User: The target is a zinc ribbon domain-containing protein from Actinomycetes.

Target sequence: MTHRVYCSICGRRFHRRTKTRRHVSYKFWWCETATRGKGNPCHAPQVRETELRRAITCVLDLGEWENDAVLEQVRTITISPNRQAVVTLEDGRVHTITLGEEN

Starting minibinder: SREERIRTIEEMIRILKKKDSEINQRVIRKLTVILRIIKKRKRRLRRFIIRELRRIIRRLKRANDKSYDEVIRLLKILIKLIA

Computed backbone of the complex, before any changes:
């Protein structure tokens, strides 16, 4: 997935990162520019990996996340500041989905 | 064999293409992905493929349509060939 997720603002990749809180670690995705914190600020949202995987699994009609199976079908994912993701599939279909509510 | 797996998938796709329905198009798309995985020899995905094939069988059985009996039979054969 590393080379499939992009920022709609700056066109740079999202990177997978780890955050630890109260001894619990979770993965999130964030624009490369935003993670650096200076020079060229990007207002891209942070996206929890579980939210991203759930949305993609739904688009692909899969019973479970499988990284290689997803890579066979997904060309790009572009994430916008309003937490919309545009998923472009290798067969040319395009889906727009809303990512992860913070509850 | 891998060739038997490929022939089985191609036959199911041929059968499903005889009628243009949403169910058939969805199953054809899933089978096309599985076919690519098999042709690329991605053996790590064996369990994933079996689970996806079982999901297809369940969906076709829910349609309660005898026209899917042959595809269901071929799906079961494919699962045995992969296992």
């Amino acid at each position: 997935m590393t080379h499939r997720v992009y920022c709609s603002i700056c066109g740079r990749r999202f990177h997978r990162r780890t955050k630890t809180r109260r001894h619990v670690s979770y993965k999130f995705w964030w624009c490369e520019t935003a993670t650096r914190g200076k020079g060229n600020p990007c207002h891209a949202p942070q996206v929890r990996e579980t939210e991203l995987r759930r949305a993609i699994t739904c688009v692909l009609d899969l019973g479970e996340w499988e990284n290689d199976a997803v890579l066979e079908q997904v060309r790009t994912i572009t994430i916008s500041p309003n937490r919309q993701a545009v998923v472009t599939l290798e067969d040319g279909r395009v889906h727009t989905i809303t990512l992860g509510e913070e509850n | 064999s891998r060739e038997e797996r490929i022939r089985t998938i191609e036959e199911m796709i041929r059968i499903l293409k005889k009628k243009d329905s949403e169910i058939n198009q969805r199953v054809i798309r899933k089978l096309t992905v599985i076919l690519r995985i098999i042709k690329k020899r991605k053996r790590r995905l064996r369990r994933f493929i079996i689970r996806e094939l079982r999901r297809i069988i369940r969906r076709l059985k829910r349609a309660n349509d005898k026209s899917y009996d042959e595809v269901i039979r071929l799906l079961k054969i494919l699962i045995k060939l992969i296992a």

All structures and outcomes here are computed predictions, untested by experiment.

If L45K/R51Y is made in the binder, does binding suffer?

Model: Yes, predicted binding suffers, and the starting design remains the incumbent. In the binder's loop, Lys45 keeps leucine's contacts with target Glu66 and Asp68 and adds salt bridges to both. However, Tyr51 rests against target Gly63 and Glu64 without arginine's bridge to Glu64, and binder Lys42 loses its bridge to target Glu72. The losses may outweigh the gains.

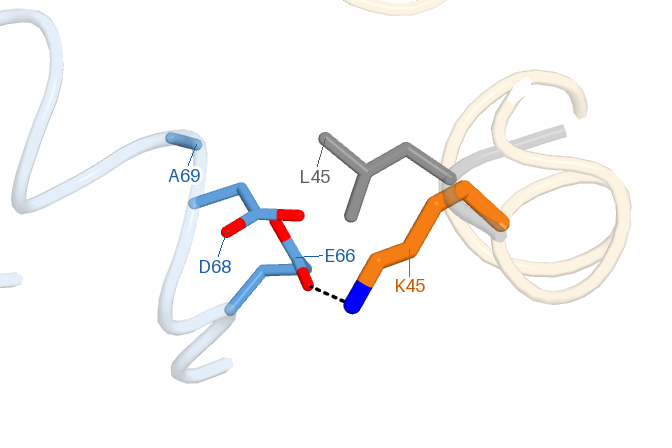
L45K is shown with the old side chain gray, the new one orange, and target Glu66, Asp68 and Ala69 blue. The close-ups each come from a single predicted structure, whose polar contacts are dashed; only those that persist from model to model count as bonds in the text.

User: Does V33L/R55Q make this a weaker binder?

Model: Yes, it is predicted to be far weaker. Leu33 in helix 2 reaches target Glu72 as well as Gln73. In helix 3, Arg55 holds target Asp61 by a salt bridge and a backbone hydrogen bond while lying against Gly63. The shorter, neutral glutamine makes no lasting contact, which probably explains the drop.

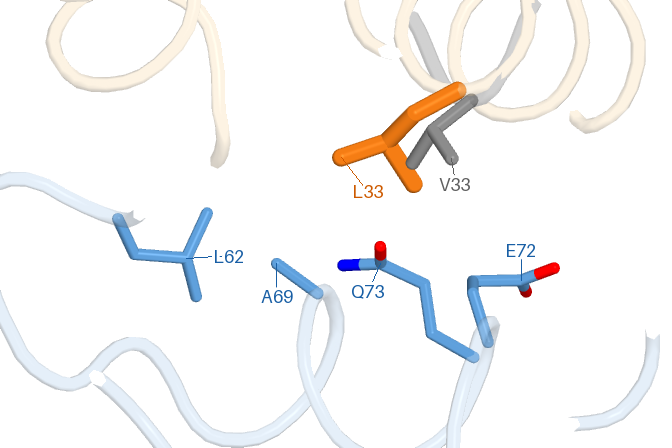
V33L is shown with target Leu62, Ala69, Glu72 and Gln73.

User: If K40R/R55H is the only difference from the incumbent, does binding remain the same?

Model: No, it is expected to decrease. Binder Arg40 keeps lysine's salt bridge to target Glu72 but not its packing. His55 loses arginine's hold on target Asp61, and binder Glu52 lets go of target Leu62 and Gly63. A new bridge from binder Lys30 to Asp61 apparently cannot compensate.

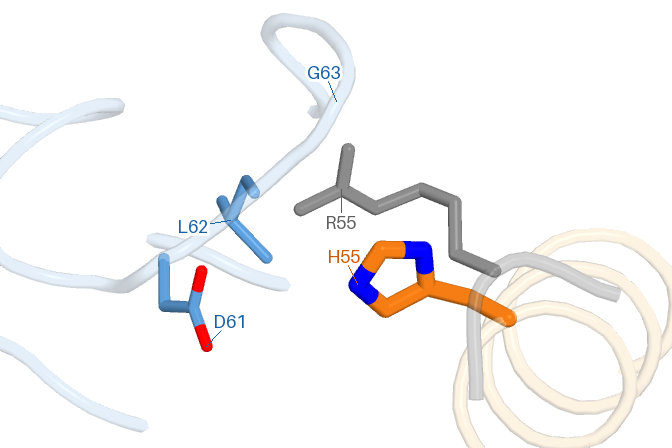
R55H is shown with target Asp61, Leu62 and Gly63.

User: If L31A/V33L goes into the binder, is the complex more or less stable?

Model: More stable, by prediction, and this mutant becomes the incumbent. Where valine touches only target Gln73, the longer Leu33 also reaches Ala69 and Glu72, plausibly covering that helix better. Binder Lys42 gains a bridge to target Asp68, though some contacts go, including binder Arg36's bridge to Glu72. Position 31 has no steady target contact before or after, but its substitution may still contribute.

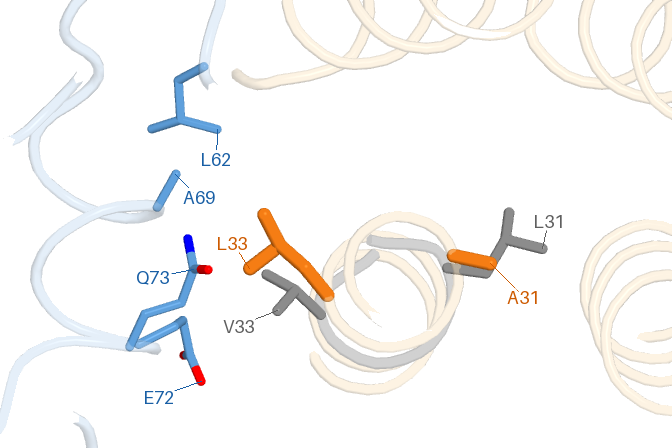
V33L and L31A are shown with target Leu62, Ala69, Glu72 and Gln73.

User: Should R43P/F48W be avoided?

Model: Yes, predicted binding drops. In helix 3, Trp48 keeps phenylalanine's contacts with target Glu64, Glu66 and Ala69 and adds Leu62, while neither residue at binder position 43 engages the target. The contacts do not explain the loss; proline may constrain the loop, or the larger ring may fit less comfortably.

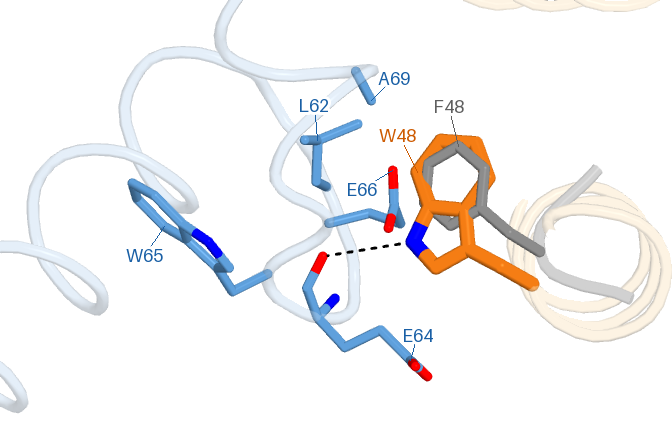
F48W is shown with target Leu62, Glu64, Trp65, Glu66 and Ala69.

User: Does binding suffer with F48W/L53G?

Model: Yes, modelled binding suffers greatly. Trp48 again adds target Leu62, and binder position 53 stays off the interface. Glycine favors helices poorly and removes leucine's hydrophobic bulk, so it may destabilize helix 3, although its effect is not isolated here.

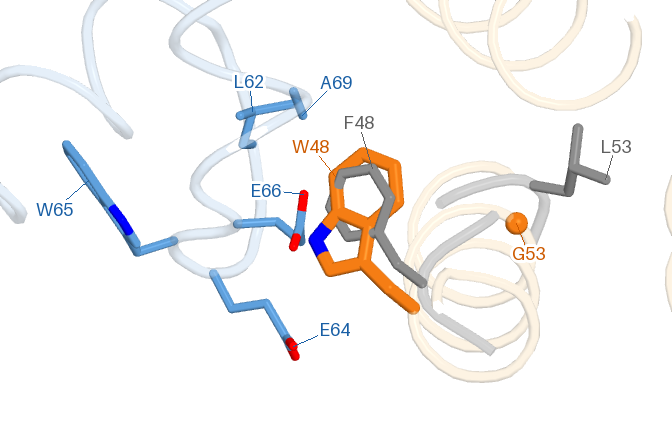
F48W and L53G are shown with target Leu62, Glu64, Trp65, Glu66 and Ala69.

User: Is the R51Y/R55I mutant a weaker binder?

Model: Yes, far weaker in the prediction, with no reliable placement on the target. In the incumbent, Arg51 pairs with target Glu64 and Arg55 with target Asp61. Both replacements are uncharged, so helix 3 probably loses much of its attraction to this acidic loop.

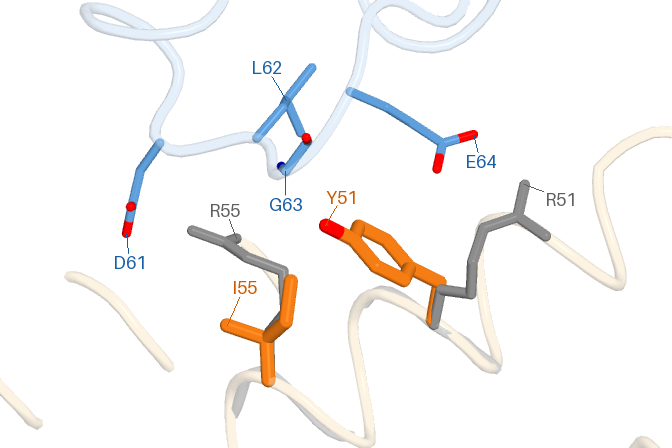
R55I and R51Y are laid onto the earlier design's pose beside target Asp61, Leu62, Gly63 and Glu64.

User: With only L45Y/R55N changed, does binding stay the same?

Model: No, predicted binding falls sharply, and the bound arrangement is uncertain. A bulky ring replaces binder Leu45, which sits against target Glu66. Asn55 has neither the reach nor the charge that arginine brings to target Asp61, a likely cost given the earlier substitutions there.

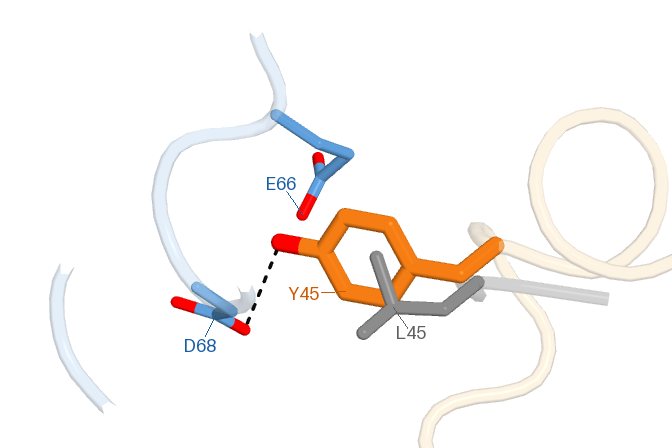
L45Y is shown with target Glu66 and Asp68.

User: Does R29K/K30V leave the complex more or less stable?

Model: Much less stable, as modelled, with no trustworthy bound structure. The incumbent's Arg29 lies against target Arg93 despite their like charges, and its Lys30 hydrogen-bonds to the backbone of target Asp61. Lysine lacks arginine's flat, stackable end, and valine's side chain cannot donate a hydrogen bond, so either change could matter.

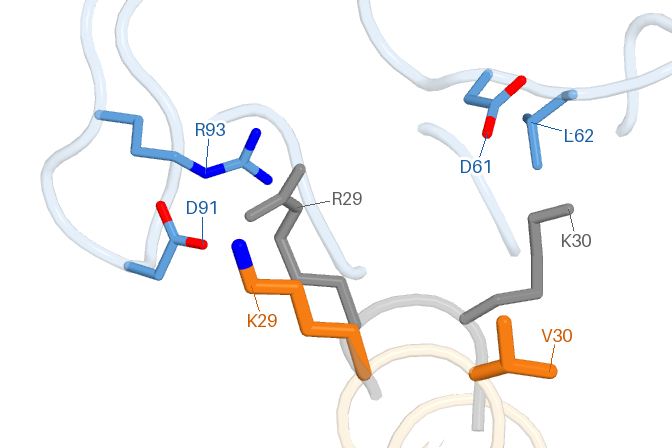
R29K and K30V are laid onto the earlier design's pose beside target Asp61, Leu62, Asp91 and Arg93.

User: Is F48R/R55N one to avoid?

Model: Yes, expected binding drops steeply, and the mutant cannot be placed with confidence. It gives up both the ring that covers target Glu64, Glu66 and Ala69 and the arginine that holds target Asp61. A positive charge at binder position 48 apparently cannot make up for them, even near acidic residues.

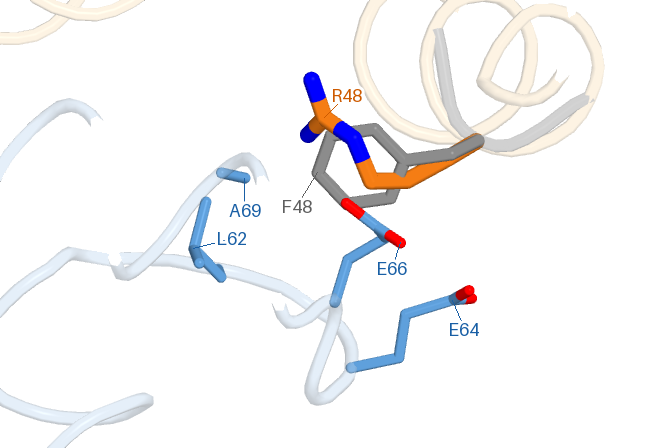
F48R is laid onto the earlier design's pose beside target Leu62, Glu64, Glu66 and Ala69.

User: If R26Q/R36K is made, does binding suffer?

Model: No, it is predicted to hold about steady, and the incumbent stays. Gln26 loses arginine's bridge to target Asp61, while Lys36, like the arginine it replaces, only grazes target Glu72. Binder Arg55 gains contact with target Leu62. The bridge from position 26 seems dispensable.

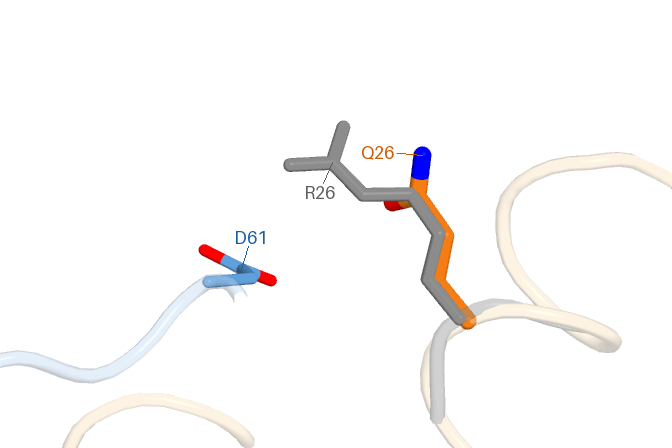
R26Q is shown with target Asp61.

User: Does K42M/I56L weaken the binder?

Model: No, predicted binding is stronger, and this mutant is the new incumbent. In the loop, Met42 trades lysine's salt bridge with target Asp68 for packing against it. Binder Arg36 regains its bridge to target Glu72, while Leu33 withdraws from target Ala69 and Glu72. Leu56, like isoleucine, makes no steady target contact but may suit helix 3 better. Either substitution could supply the gain.

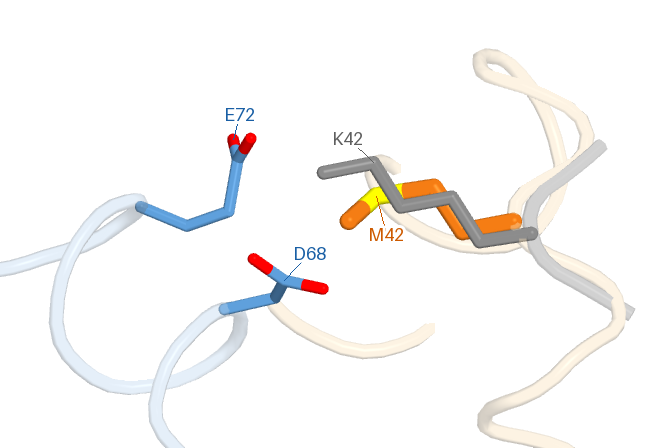
K42M is shown with target Asp68 and Glu72.

User: If K30H/L33V is the only difference from that incumbent, is binding unchanged?

Model: No, computed binding decreases greatly. His30 merely brushes target Asp61 and Leu62, losing lysine's hydrogen bond to the Asp61 backbone. Val33 still touches target Gln73, as leucine does, so the missing bond is the more visible explanation, though the smaller valine may also cost something.

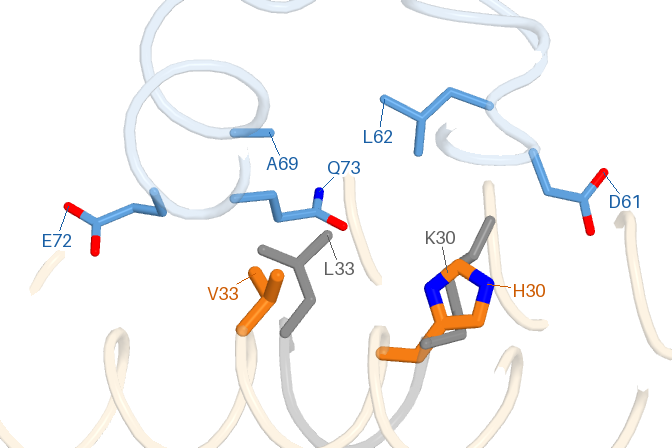
L33V and K30H are shown with target Asp61, Leu62, Ala69, Glu72 and Gln73.

User: With R29K/E52W, is the complex more or less stable?

Model: Far less stable in the prediction, which settles on no dependable arrangement. Binder Glu52 lies against target Leu62 and hydrogen-bonds to the Gly63 backbone, a close fit that tryptophan may disrupt. Lys29 also replaces the arginine that meets target Arg93, so the cause is unresolved.

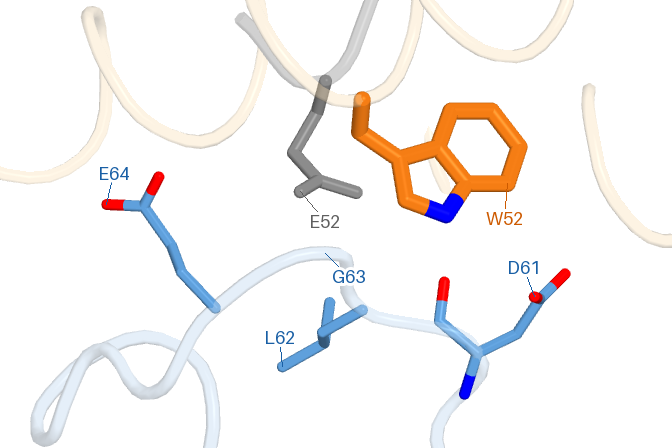
E52W is laid onto the earlier design's pose beside target Asp61, Leu62, Gly63 and Glu64.

User: Should R26P/R59K be avoided?

Model: Not necessarily; it is predicted to be roughly neutral, and the incumbent is kept. Binder Arg26 now only skims target Asp61, so proline has little contact to lose. In helix 3, Lys59 preserves arginine's salt bridge to Asp61, suggesting that either positive side chain serves there.

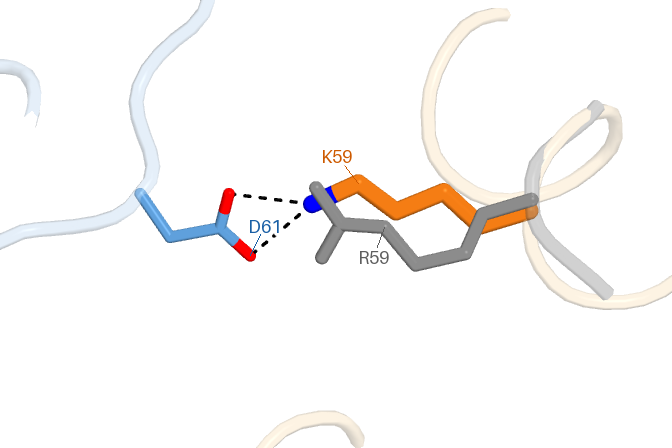
R59K is shown with target Asp61.

User: Does binding suffer if R29K/R44G is made?

Model: Yes, predicted binding suffers badly. Lys29 stays near the positive charge of target Arg93 but loses arginine's packing, perhaps leaving repulsion with nothing to offset it. Gly44 removes the incumbent's salt bridge from Arg44 to target Asp68 and may also loosen the binder's loop.

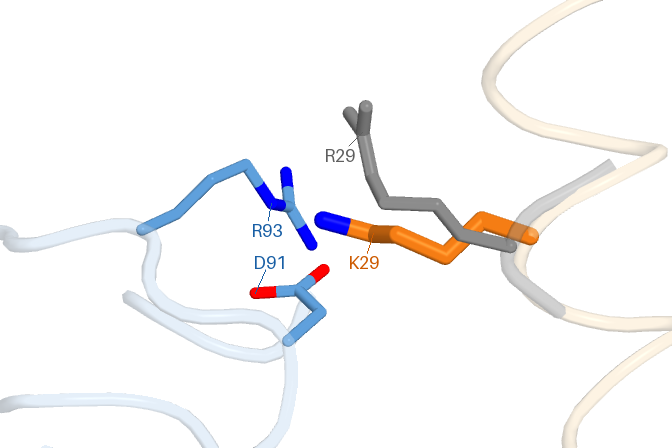
R29K is shown with target Asp91 and Arg93.

User: Does K40R/L45F make a weaker binder?

Model: Yes, a much weaker one, as modelled. Arg40 again keeps the bridge to target Glu72 without lysine's packing. Phe45 touches target Glu66 and Asp68 just as leucine does, while binder Leu33 shifts from target Gln73 to Glu72. These modest changes do not fully explain so large a loss.

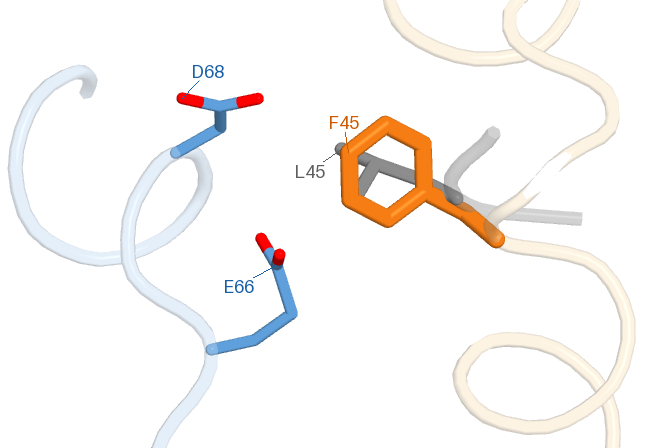
L45F is shown with target Glu66 and Asp68.

User: Which design is best overall?

Model: The incumbent carrying L31A/V33L/K42M/I56L, which is predicted to bind far better than the start and has a confidently modelled interface.

Its sequence is: SREERIRTIEEMIRILKKKDSEINQRVIRKATLILRIIKKRMRRLRRFIIRELRRLIRRLKRANDKSYDEVIRLLKILIKLIA

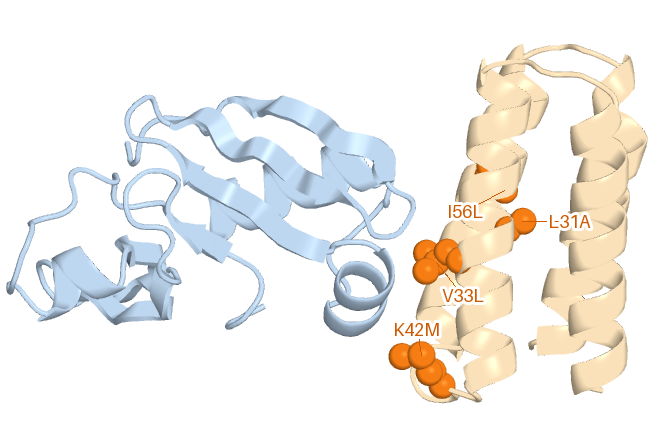
The final complex is shown with the target pale blue, the binder pale orange, and the L31A/V33L/K42M/I56L side chains as orange spheres.

User: What does this target want from a binder?

Model: The predictions favor long, positive side chains facing its acidic surface, with moderately sized hydrophobic ones between them. Because every mutant changes two positions, individual preferences are inferences.

At the target loop from Asp61 to Glu64, they favor binder Arg55 and Lys30 on Asp61, Glu52 on the Gly63 backbone, Arg51 on Glu64, and arginine or lysine at position 59. Along the target stretch from Glu66 to Gln73, they favor packing by binder Leu33, Met42, Leu45 and Phe48, with Arg44 pairing with target Asp68, and Arg36 and Lys40 with target Glu72. Binder Arg29 is favored against target Arg93. Binder Ala31 and Leu56 accompany gains from outside the interface, and position 26 tolerates change.

The predictions argue most consistently against replacing binder Arg55, Arg29 or Lys30. They also disfavor mutants with lysine or an aromatic ring at 45, tryptophan or arginine at 48, tyrosine at 51 or arginine at 40, and, on thinner evidence, tryptophan at 52, proline at 43 or glycine at 44 or 53. Matching the charge alone appears insufficient, since a side chain must also have the reach and shape to fit.